# Nanobody variants against a HicB-like antitoxin protein

## The target and its site

The target was a bacterial protein containing a HicB-like antitoxin domain. The site combined beta strands, neighboring helices and loops, with both nonpolar and acidic side chains.

Target sequence: MRYPIAIEPGDATHAFGVVIPDLPGCFSAGDTLDEAIDNAREAAELWLATVIEDGGSAPPARSFAEHHVNPEFFGWIWAVISIDPATLTTKNVNQCARFLGTS

Starting nanobody (VHH), 124 residues: QLQLVESGGGLVQAGGSLRLSCTASGRMYIMGWFRQGPGKEREFVASISGSYGRTYYADSVKGRFTISRDNAKNTLYLQMNSLKSEDTAVYYCAKENRFIVLPSGQGPYLVDVWGKGTRVTVSS

The two are predicted to dock like this:
């Protein structure tokens, strides 16, 4: 499955930020463009896996044409991430949560 | 190199207010507050992200707590009003590179850097 991502360009004081418009509340950041995209893929996998575990379904991806008219994203970088459905298992979600929860 | 330093905790009576601060030594993009009450797991409180200041709150604090950020001072704030005994906890500032808030309102699962925490005690 594929989702468009909007990337806020970084500068000397701000990292690259990523919003995934079709996944409300899913964000990532990185010091480089590559890091921000990689972190976005991981965040989307966690978001989707957790929603599916809770009995929901993956939201449909809207087209870039639908998103690019949103003034919030004017001047932002657009990319597409691919999510392998096999990564959305309950074990992957639990392992990520446990890793952070054990501090 | 990133360091997070919290301040502003203390003892306050129920119904009172406190303002927590967190100063970061590096870049901030996604920042948040978490708390750990006695005998409980650490839980999400609030987050703020991006240059535009998108905010998210746990349902238990919505309408009472306000997260904000001063980018010029590299400082994160949590204004806590109408405090309840249930708000007694150690409050942690956090930086995240991957952040999710689910449609159900459950908070983020990934934190990259934690502060040392500041204690808030709400007495009746």
């Amino acid at each position: 499955m594929r989702y468009p991502i909007a990337i806020e360009p970084g500068d000397a004081t701000h990292a690259f930020g990523v919003v995934i418009p079709d996944l409300p509340g899913c964000f990532s950041a990185g010091d480089t463009l590559d890091e921000a995209i990689d972190n976005a893929r991981e965040a989307a996998e966690l978001w989707l896996a957790t929603v599916i575990e809770d009995g929901g379904s993956a939201p449909p991806a809207r087209s870039f044409a639908e998103h690019h008219v949103n003034p919030e994203f004017f001047g932002w970088i657009w990319a597409v991430i691919s999510i392998d459905p096999a990564t959305l298992t309950t074990k992957n979600v639990n392992q990520c949560a446990r890793f952070l929860g054990t501090s | 190199q990133l360091q997070l330093v919290e301040s502003g905790g203390g003892l306050v009576q129920a119904g009172g207010s406190l303002r927590l601060s967190c100063t970061a030594s590096g870049r901030m993009y996604i920042m948040g507050w978490f708390r750990q009450g006695p005998g409980k797991e650490r839980e999400f409180v609030a987050s703020i992200s991006g240059s535009y200041g998108r905010t998210y709150y746990a349902d238990s604090v919505k309408g009472r707590f306000t997260i904000s950020r001063d980018n010029a001072k590299n400082t994160l704030y949590l204004q806590m009003n109408s405090l309840k005994s249930e708000d007694t906890a150690v409050y942690y500032c956090a930086k995240e590179n991957r952040f999710i808030v689910l449609p159900s309102g459950q908070g983020p699962y990934l934190v990259d850097v934690w502060g040392k925490g500041t204690r808030v005690t709400v007495s009746s």

Numbering is sequential along each chain and follows no antibody scheme. Nothing was measured in a laboratory: all structures and outcomes were computed. Each variant was built on the best design so far, the incumbent, and compared with it. Mutations fell in the binder's three recognition loops, CDR1 to CDR3.

## R98I

Binder Arg98, in CDR3, became isoleucine. Its original contacts were unknown because the starting design could not be placed reliably on the target. The computed comparison was strongly positive for binding, and the variant became the incumbent.

Ile98 lay against Glu42, Ala43 and Leu46 of a target helix. A nonpolar side chain probably suited this surface better than arginine, whose charge is costly to bury.

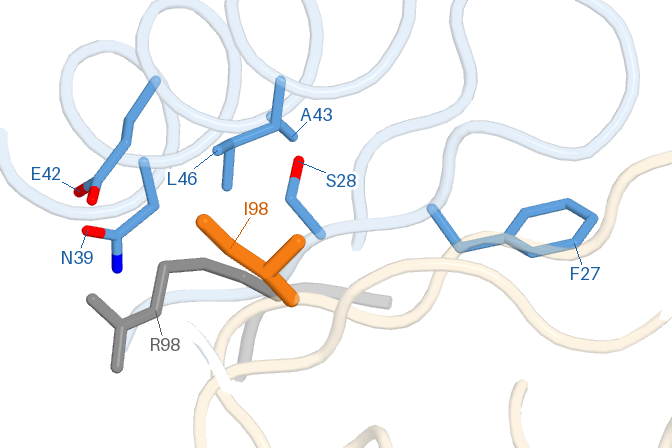
R98I near target Glu42, Ala43 and Leu46, with the old side chain gray, the new one orange and target residues blue. Throughout, dashed lines are the polar contacts of just the one model drawn; some don't hold up in repeat predictions, and the text doesn't count them.

## M28L + R54Y + Q106A

One mutation fell in each CDR. Binder Met28 had grazed target Thr13, His14 and Ala15, Arg54 had contacted target Phe27 and formed a salt bridge with Glu72, and binder Gln106 had no stable partner. In predicted binding, the advantage went to the incumbent by a wide margin.

Tyr54 met target Val19, Glu72 and Phe73, Leu28 only brushed target Ala15, and Ala106 remained free. Losing the salt bridge may have hurt, but no mutation was tested alone.

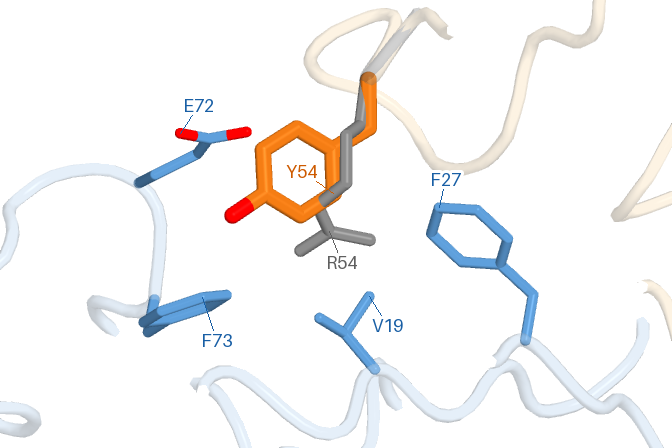
R54Y with target Val19, Phe27, Glu72 and Phe73, the old binder superimposed on the new pose.

## R27I

Isoleucine replaced binder Arg27 in CDR1, which had lain along target Ala12, Thr13 and His14 and hydrogen-bonded to the Asp11 backbone. The modelled hold on the target was looser, so the incumbent stayed.

Ile27 kept only target Thr13 and His14. Its shorter side chain cannot donate a hydrogen bond, and the reduced contact with this loop plausibly explained the loss.

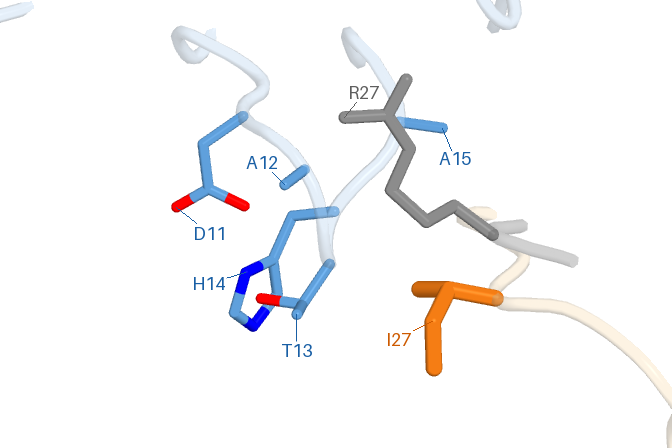
R27I beside the target loop from Asp11 to Ala15.

## I100F

Binder Ile100, in CDR3, had rested on target Leu46 and Trp47 and was changed to phenylalanine. Predicted affinity decreased sharply relative to the incumbent, which was kept.

Phe100 reached target Cys26 and Ala43 as well, but binder Ile98 lost target Leu46 and binder Arg54 lost target Phe27. The larger ring may have disturbed the surrounding fit: touching more residues need not mean packing better.

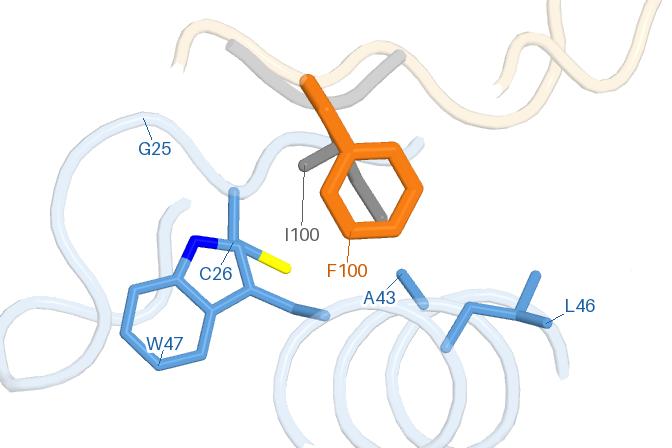
I100F among target Cys26, Ala43, Leu46 and Trp47.

## P108K

Binder Pro108, further along CDR3, had only skimmed target Thr50 and Cys96. Introducing lysine gave an improvement in predicted binding, and P108K was carried forward.

Lys108 settled against target Leu46 and Thr50. Binder Ile100 gained target Cys26 and Ala43, and binder Pro103 gained target Trp47, although binder Ile98 left target Leu46. With no salt bridge formed, the benefit probably came from lysine's long hydrocarbon segment or from freeing the backbone of proline's constraint.

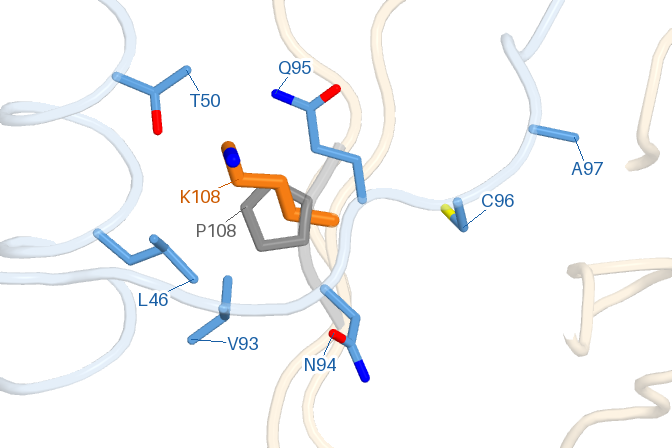
P108K near target Leu46, Thr50 and Cys96.

## F99M

Methionine replaced binder Phe99, a CDR3 residue whose backbone had hydrogen-bonded to that of target Phe27. The computed result was essentially flat for binding, and the incumbent remained.

Met99 preserved the bond and also leaned on target Phe27, while the pose shifted and some contacts were exchanged. Main-chain pairing is available to either residue, which may explain the tolerance.

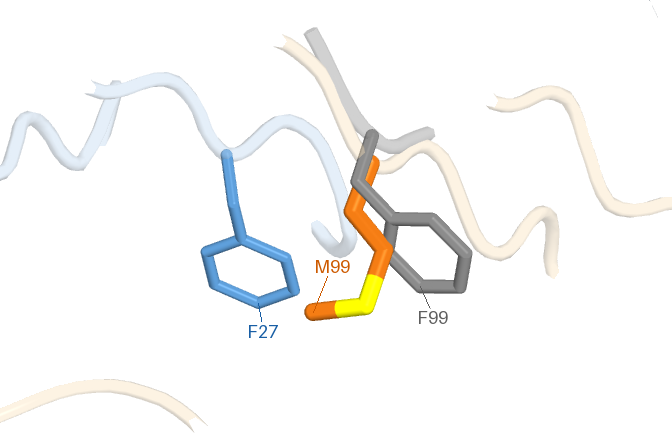
F99M beside target Phe27.

## M28T + S49V + G107Y

In the binder, Met28 had brushed target His14 and Ala15, Ser49 in CDR2 had no lasting contact, and Gly107 in CDR3 had grazed target Cys96 and Ala97. The advantage in predicted binding went to the variant, which became the incumbent with all three mutations.

Thr28 formed a main-chain hydrogen bond with target Ala15, Val49 met target Phe27, and Tyr107 had no steady partner. Binder Arg27 gained target Ala15, and binder Tyr52 engaged target Glu72. Better seating of CDR1 and nonpolar cover for target Phe27 were both plausible causes, but their effects were not separated.

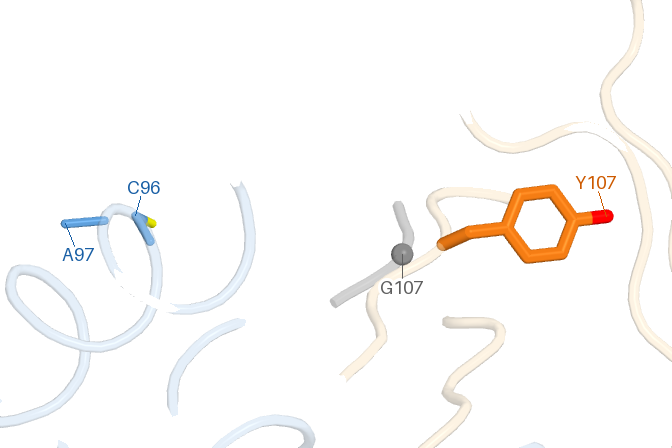
G107Y with target Cys96 and Ala97.

## Y109F

Binder Tyr109 in CDR3, in faint contact with target Phe99, lost its hydroxyl group by becoming phenylalanine. The predicted hold was neither tighter nor looser, and the mutation was not kept.

Phe109 contacted target Leu100 and Gly101 and made a backbone hydrogen bond with the former. The contacts did not explain why no gain followed.

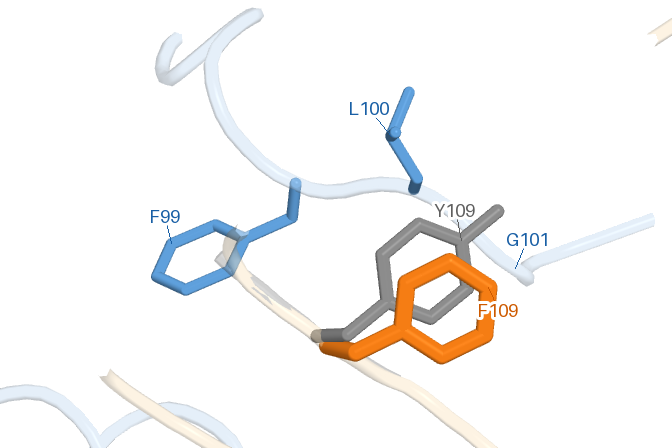
Y109F near target Phe99, Leu100 and Gly101.

## N97F

Phenylalanine replaced binder Asn97 in CDR3, which had paired with the backbone of target Ala29 and touched target Asn39. Expected affinity fell steeply, leaving the incumbent in place.

Phe97 lost both interactions and merely grazed target Phe27, and binder Tyr52 lost its hydrogen bond to target Glu72. The ring probably did not fit where the small amide had. Even a backbone bond can depend on the size of the attached side chain.

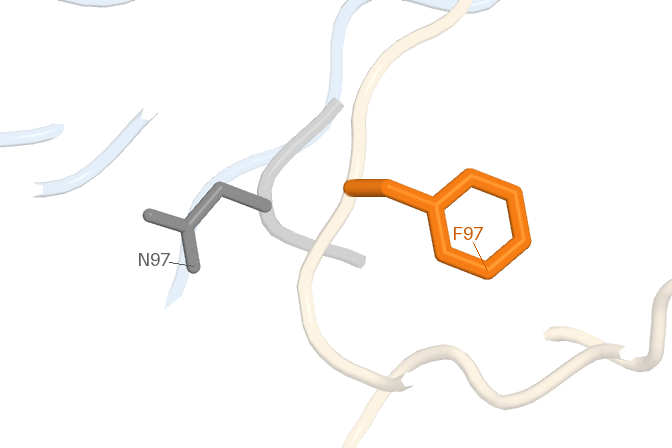
N97F with the old binder superimposed on the new pose and no target residue near enough to draw.

## Y52G + I100F + K108Y

Binder Tyr52 in CDR2 had touched target Glu72 and bonded to its backbone. Ile100 had contacted target Cys26, Ala43, Leu46 and Trp47, and Lys108 target Leu46 and Thr50. Introducing the three mutations brought a decline in predicted binding, and none was retained.

Gly52 had no stable contact, Phe100 lost target Ala43, and Tyr108 traded target Leu46 for Cys96. Binder Pro103 also left target Trp47. I100F was a likely contributor, given its earlier result alone, though the others may have played a part.

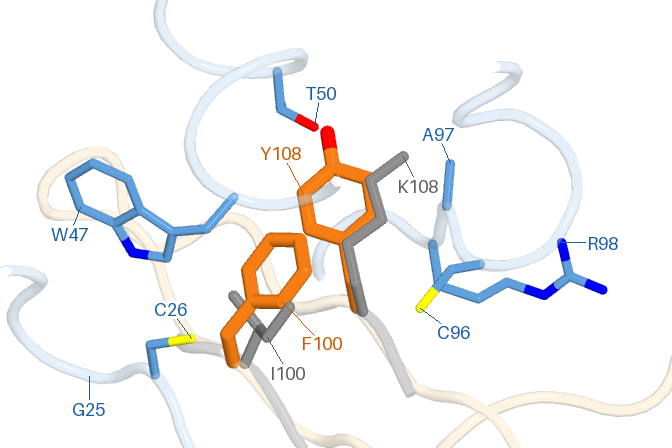
I100F + K108Y near target Cys26, Trp47, Thr50 and Cys96.

## S51Q + Y52I + I98L

In CDR2, binder Ser51 had hydrogen-bonded to target Glu8, and Tyr52 to the backbone of target Glu72. Binder Ile98 had lain against target Glu42, Ala43 and Phe99. Computed against the incumbent, the variant was flat for binding and was set aside.

Gln51 touched target Glu8 and His14 and bonded to the Pro9 backbone, Ile52 disengaged, and Leu98 met target Ser28, Glu42 and Ala43. Gains may have balanced losses, or the exchanged contacts may have mattered little.

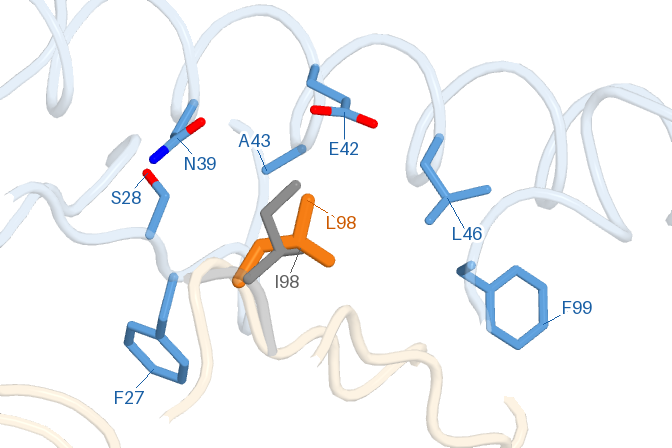
I98L among target Ser28, Glu42, Ala43 and Phe99.

## I98F

Binder Ile98, still against target Glu42, Ala43 and Phe99, was enlarged to phenylalanine. Predicted binding came out as a tie, so isoleucine stayed.

Phe98 contacted target Ser28, Glu42, Ala43 and Leu46, while binder Tyr52 lost its hydrogen bond. Binder position 98 apparently accommodated a ring more readily than positions 97 and 100.

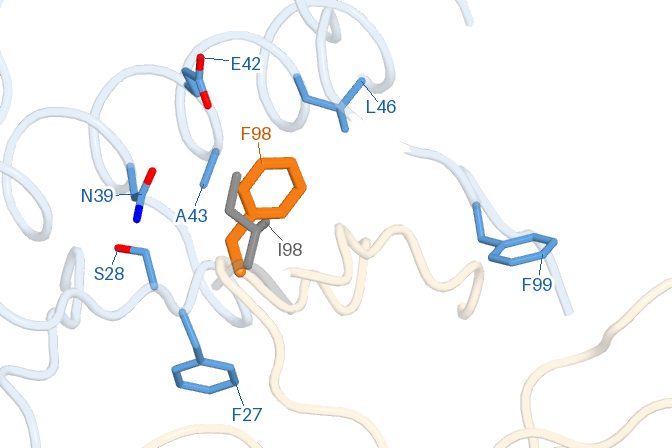
I98F among target Ser28, Glu42, Ala43 and Leu46.

## Y52G + Y109F + L110G

Binder Tyr52 had engaged target Glu72. In CDR3, Tyr109 had brushed target Phe99, and Leu110 had rested on it. The three mutations left the modelled hold about as tight as before, and the incumbent stood.

Gly52 lost contact, and Gly110 only skimmed target Arg98 and Phe99. Phe109 paired with the backbone of target Leu100, while binder Ser51 and framework Asn71 reached target His14. The side chains at 52 and 110 seemed dispensable here, though the new contacts may have compensated.

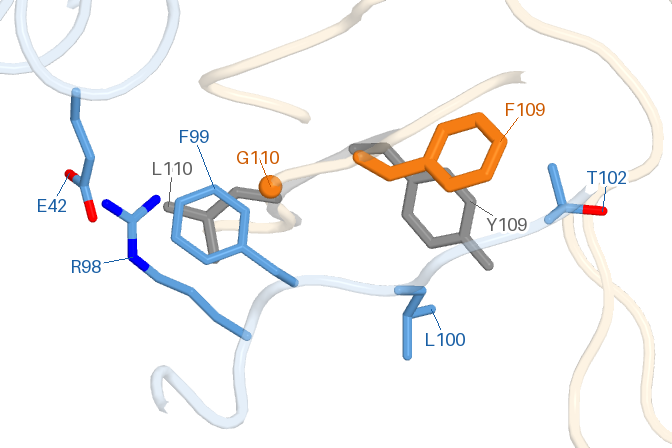
Y109F + L110G near target Arg98, Phe99 and Leu100.

## R27L + T28V + Y109G

Binder Arg27 had covered target Ala12 through Ala15 and bonded to the Asp31 backbone. Thr28 had paired with target Ala15, and Tyr109 had grazed target Phe99. Predicted affinity was maintained, and the incumbent was unchanged.

Leu27 lost the hydrogen bond but covered the same stretch of loop, Val28 kept the backbone pairing, and Gly109 bonded to the backbone of target Leu100. Set beside R27I, this suggested that loop coverage mattered more than charge, although the accompanying mutations could have masked a cost.

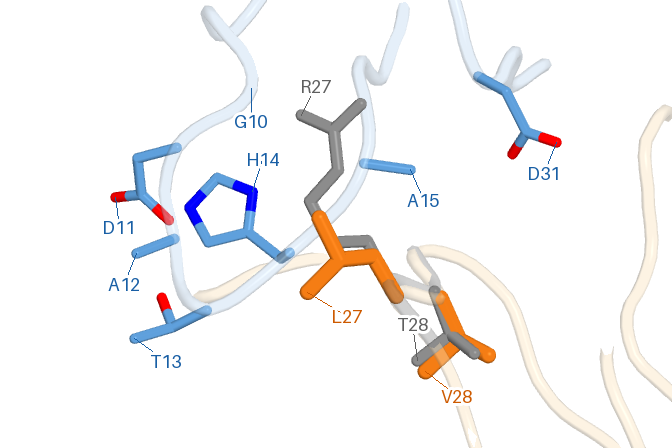
R27L + T28V beside target Gly10 through Ala15 and Asp31.

## S51L

Binder Ser51 had offered its hydroxyl group to target Glu8. Introducing leucine produced no real shift in predicted binding, and serine was retained.

Leu51 touched target His14 instead, binder Tyr52 lost target Glu72, and binder Tyr109 gained target Leu100. These CDR2 hydrogen bonds probably contributed little, as is common where water competes for polar groups.

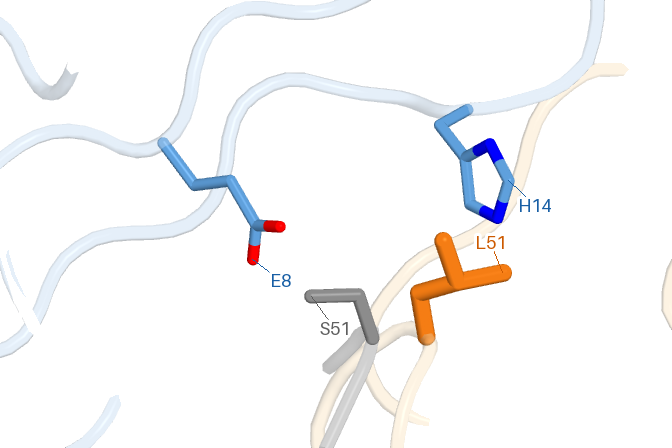
S51L with target Glu8 and His14.

## I98L

This time leucine alone replaced binder Ile98, the neighbor of target Glu42, Ala43 and Phe99. The computed outcome was flat for binding, and the incumbent held.

Leu98 kept target Glu42 and Ala43 and exchanged target Phe99 for Ser28. Nonpolar character appeared to matter more here than exact shape.

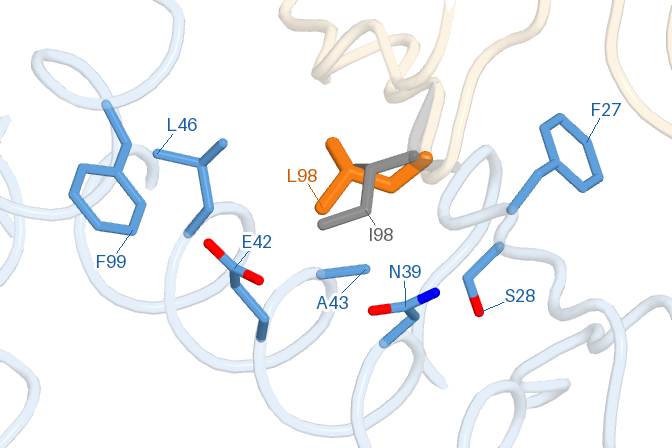
I98L near target Ser28, Glu42, Ala43 and Phe99.

## The best design

The highest-ranked design carried M28T + S49V + R98I + G107Y + P108K. Its predicted binding was far better than that of the start, and its interface was modelled with confidence.

Final sequence: QLQLVESGGGLVQAGGSLRLSCTASGRTYIMGWFRQGPGKEREFVASIVGSYGRTYYADSVKGRFTISRDNAKNTLYLQMNSLKSEDTAVYYCAKENIFIVLPSGQYKYLVDVWGKGTRVTVSS

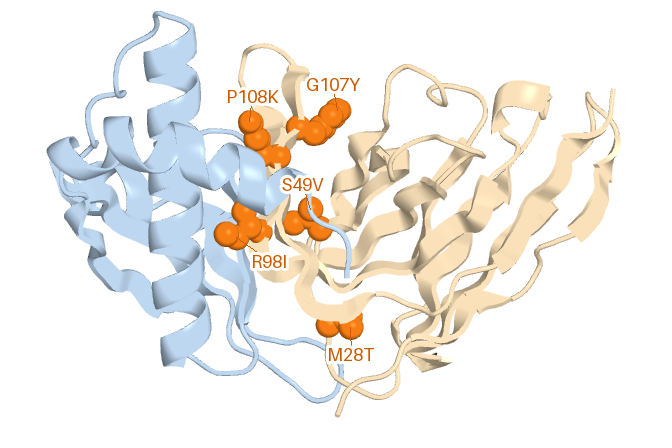
The final complex, with the target pale blue, the binder pale orange and side chains that differ from the start as orange spheres.

## What this target wants from a binder

The predictions favored a CDR3 that paired with a target strand while covering the adjacent helix. The backbones of binder Asn97, Phe99 and Val101 bonded to target Ala29, Phe27 and Gly25. Binder position 98 called for a nonpolar side chain, with isoleucine, leucine and phenylalanine about equal. Asparagine was preferred at 97, isoleucine at 100, and lysine over proline at 108. Binder Leu102 and Pro103, never varied, covered target Trp47.

Around this core, the favored binder laid Arg27 and Thr28 along the target loop ending at Ala15 and set Val49 against target Phe27. Binder Arg54 and Lys95 formed salt bridges with target Glu72 and Asp31, though neither bridge was tested in isolation. Binder positions 51, 99 and 109 tolerated substitution, as did 52 and 110 in some combinations.

The predictions argued against arginine at 98, phenylalanine at 97 or 100, isoleucine at 27 and, less certainly, giving up Arg54. Overall, they favored side chains sized to preserve backbone pairing and nonpolar packing over those that simply added contacts.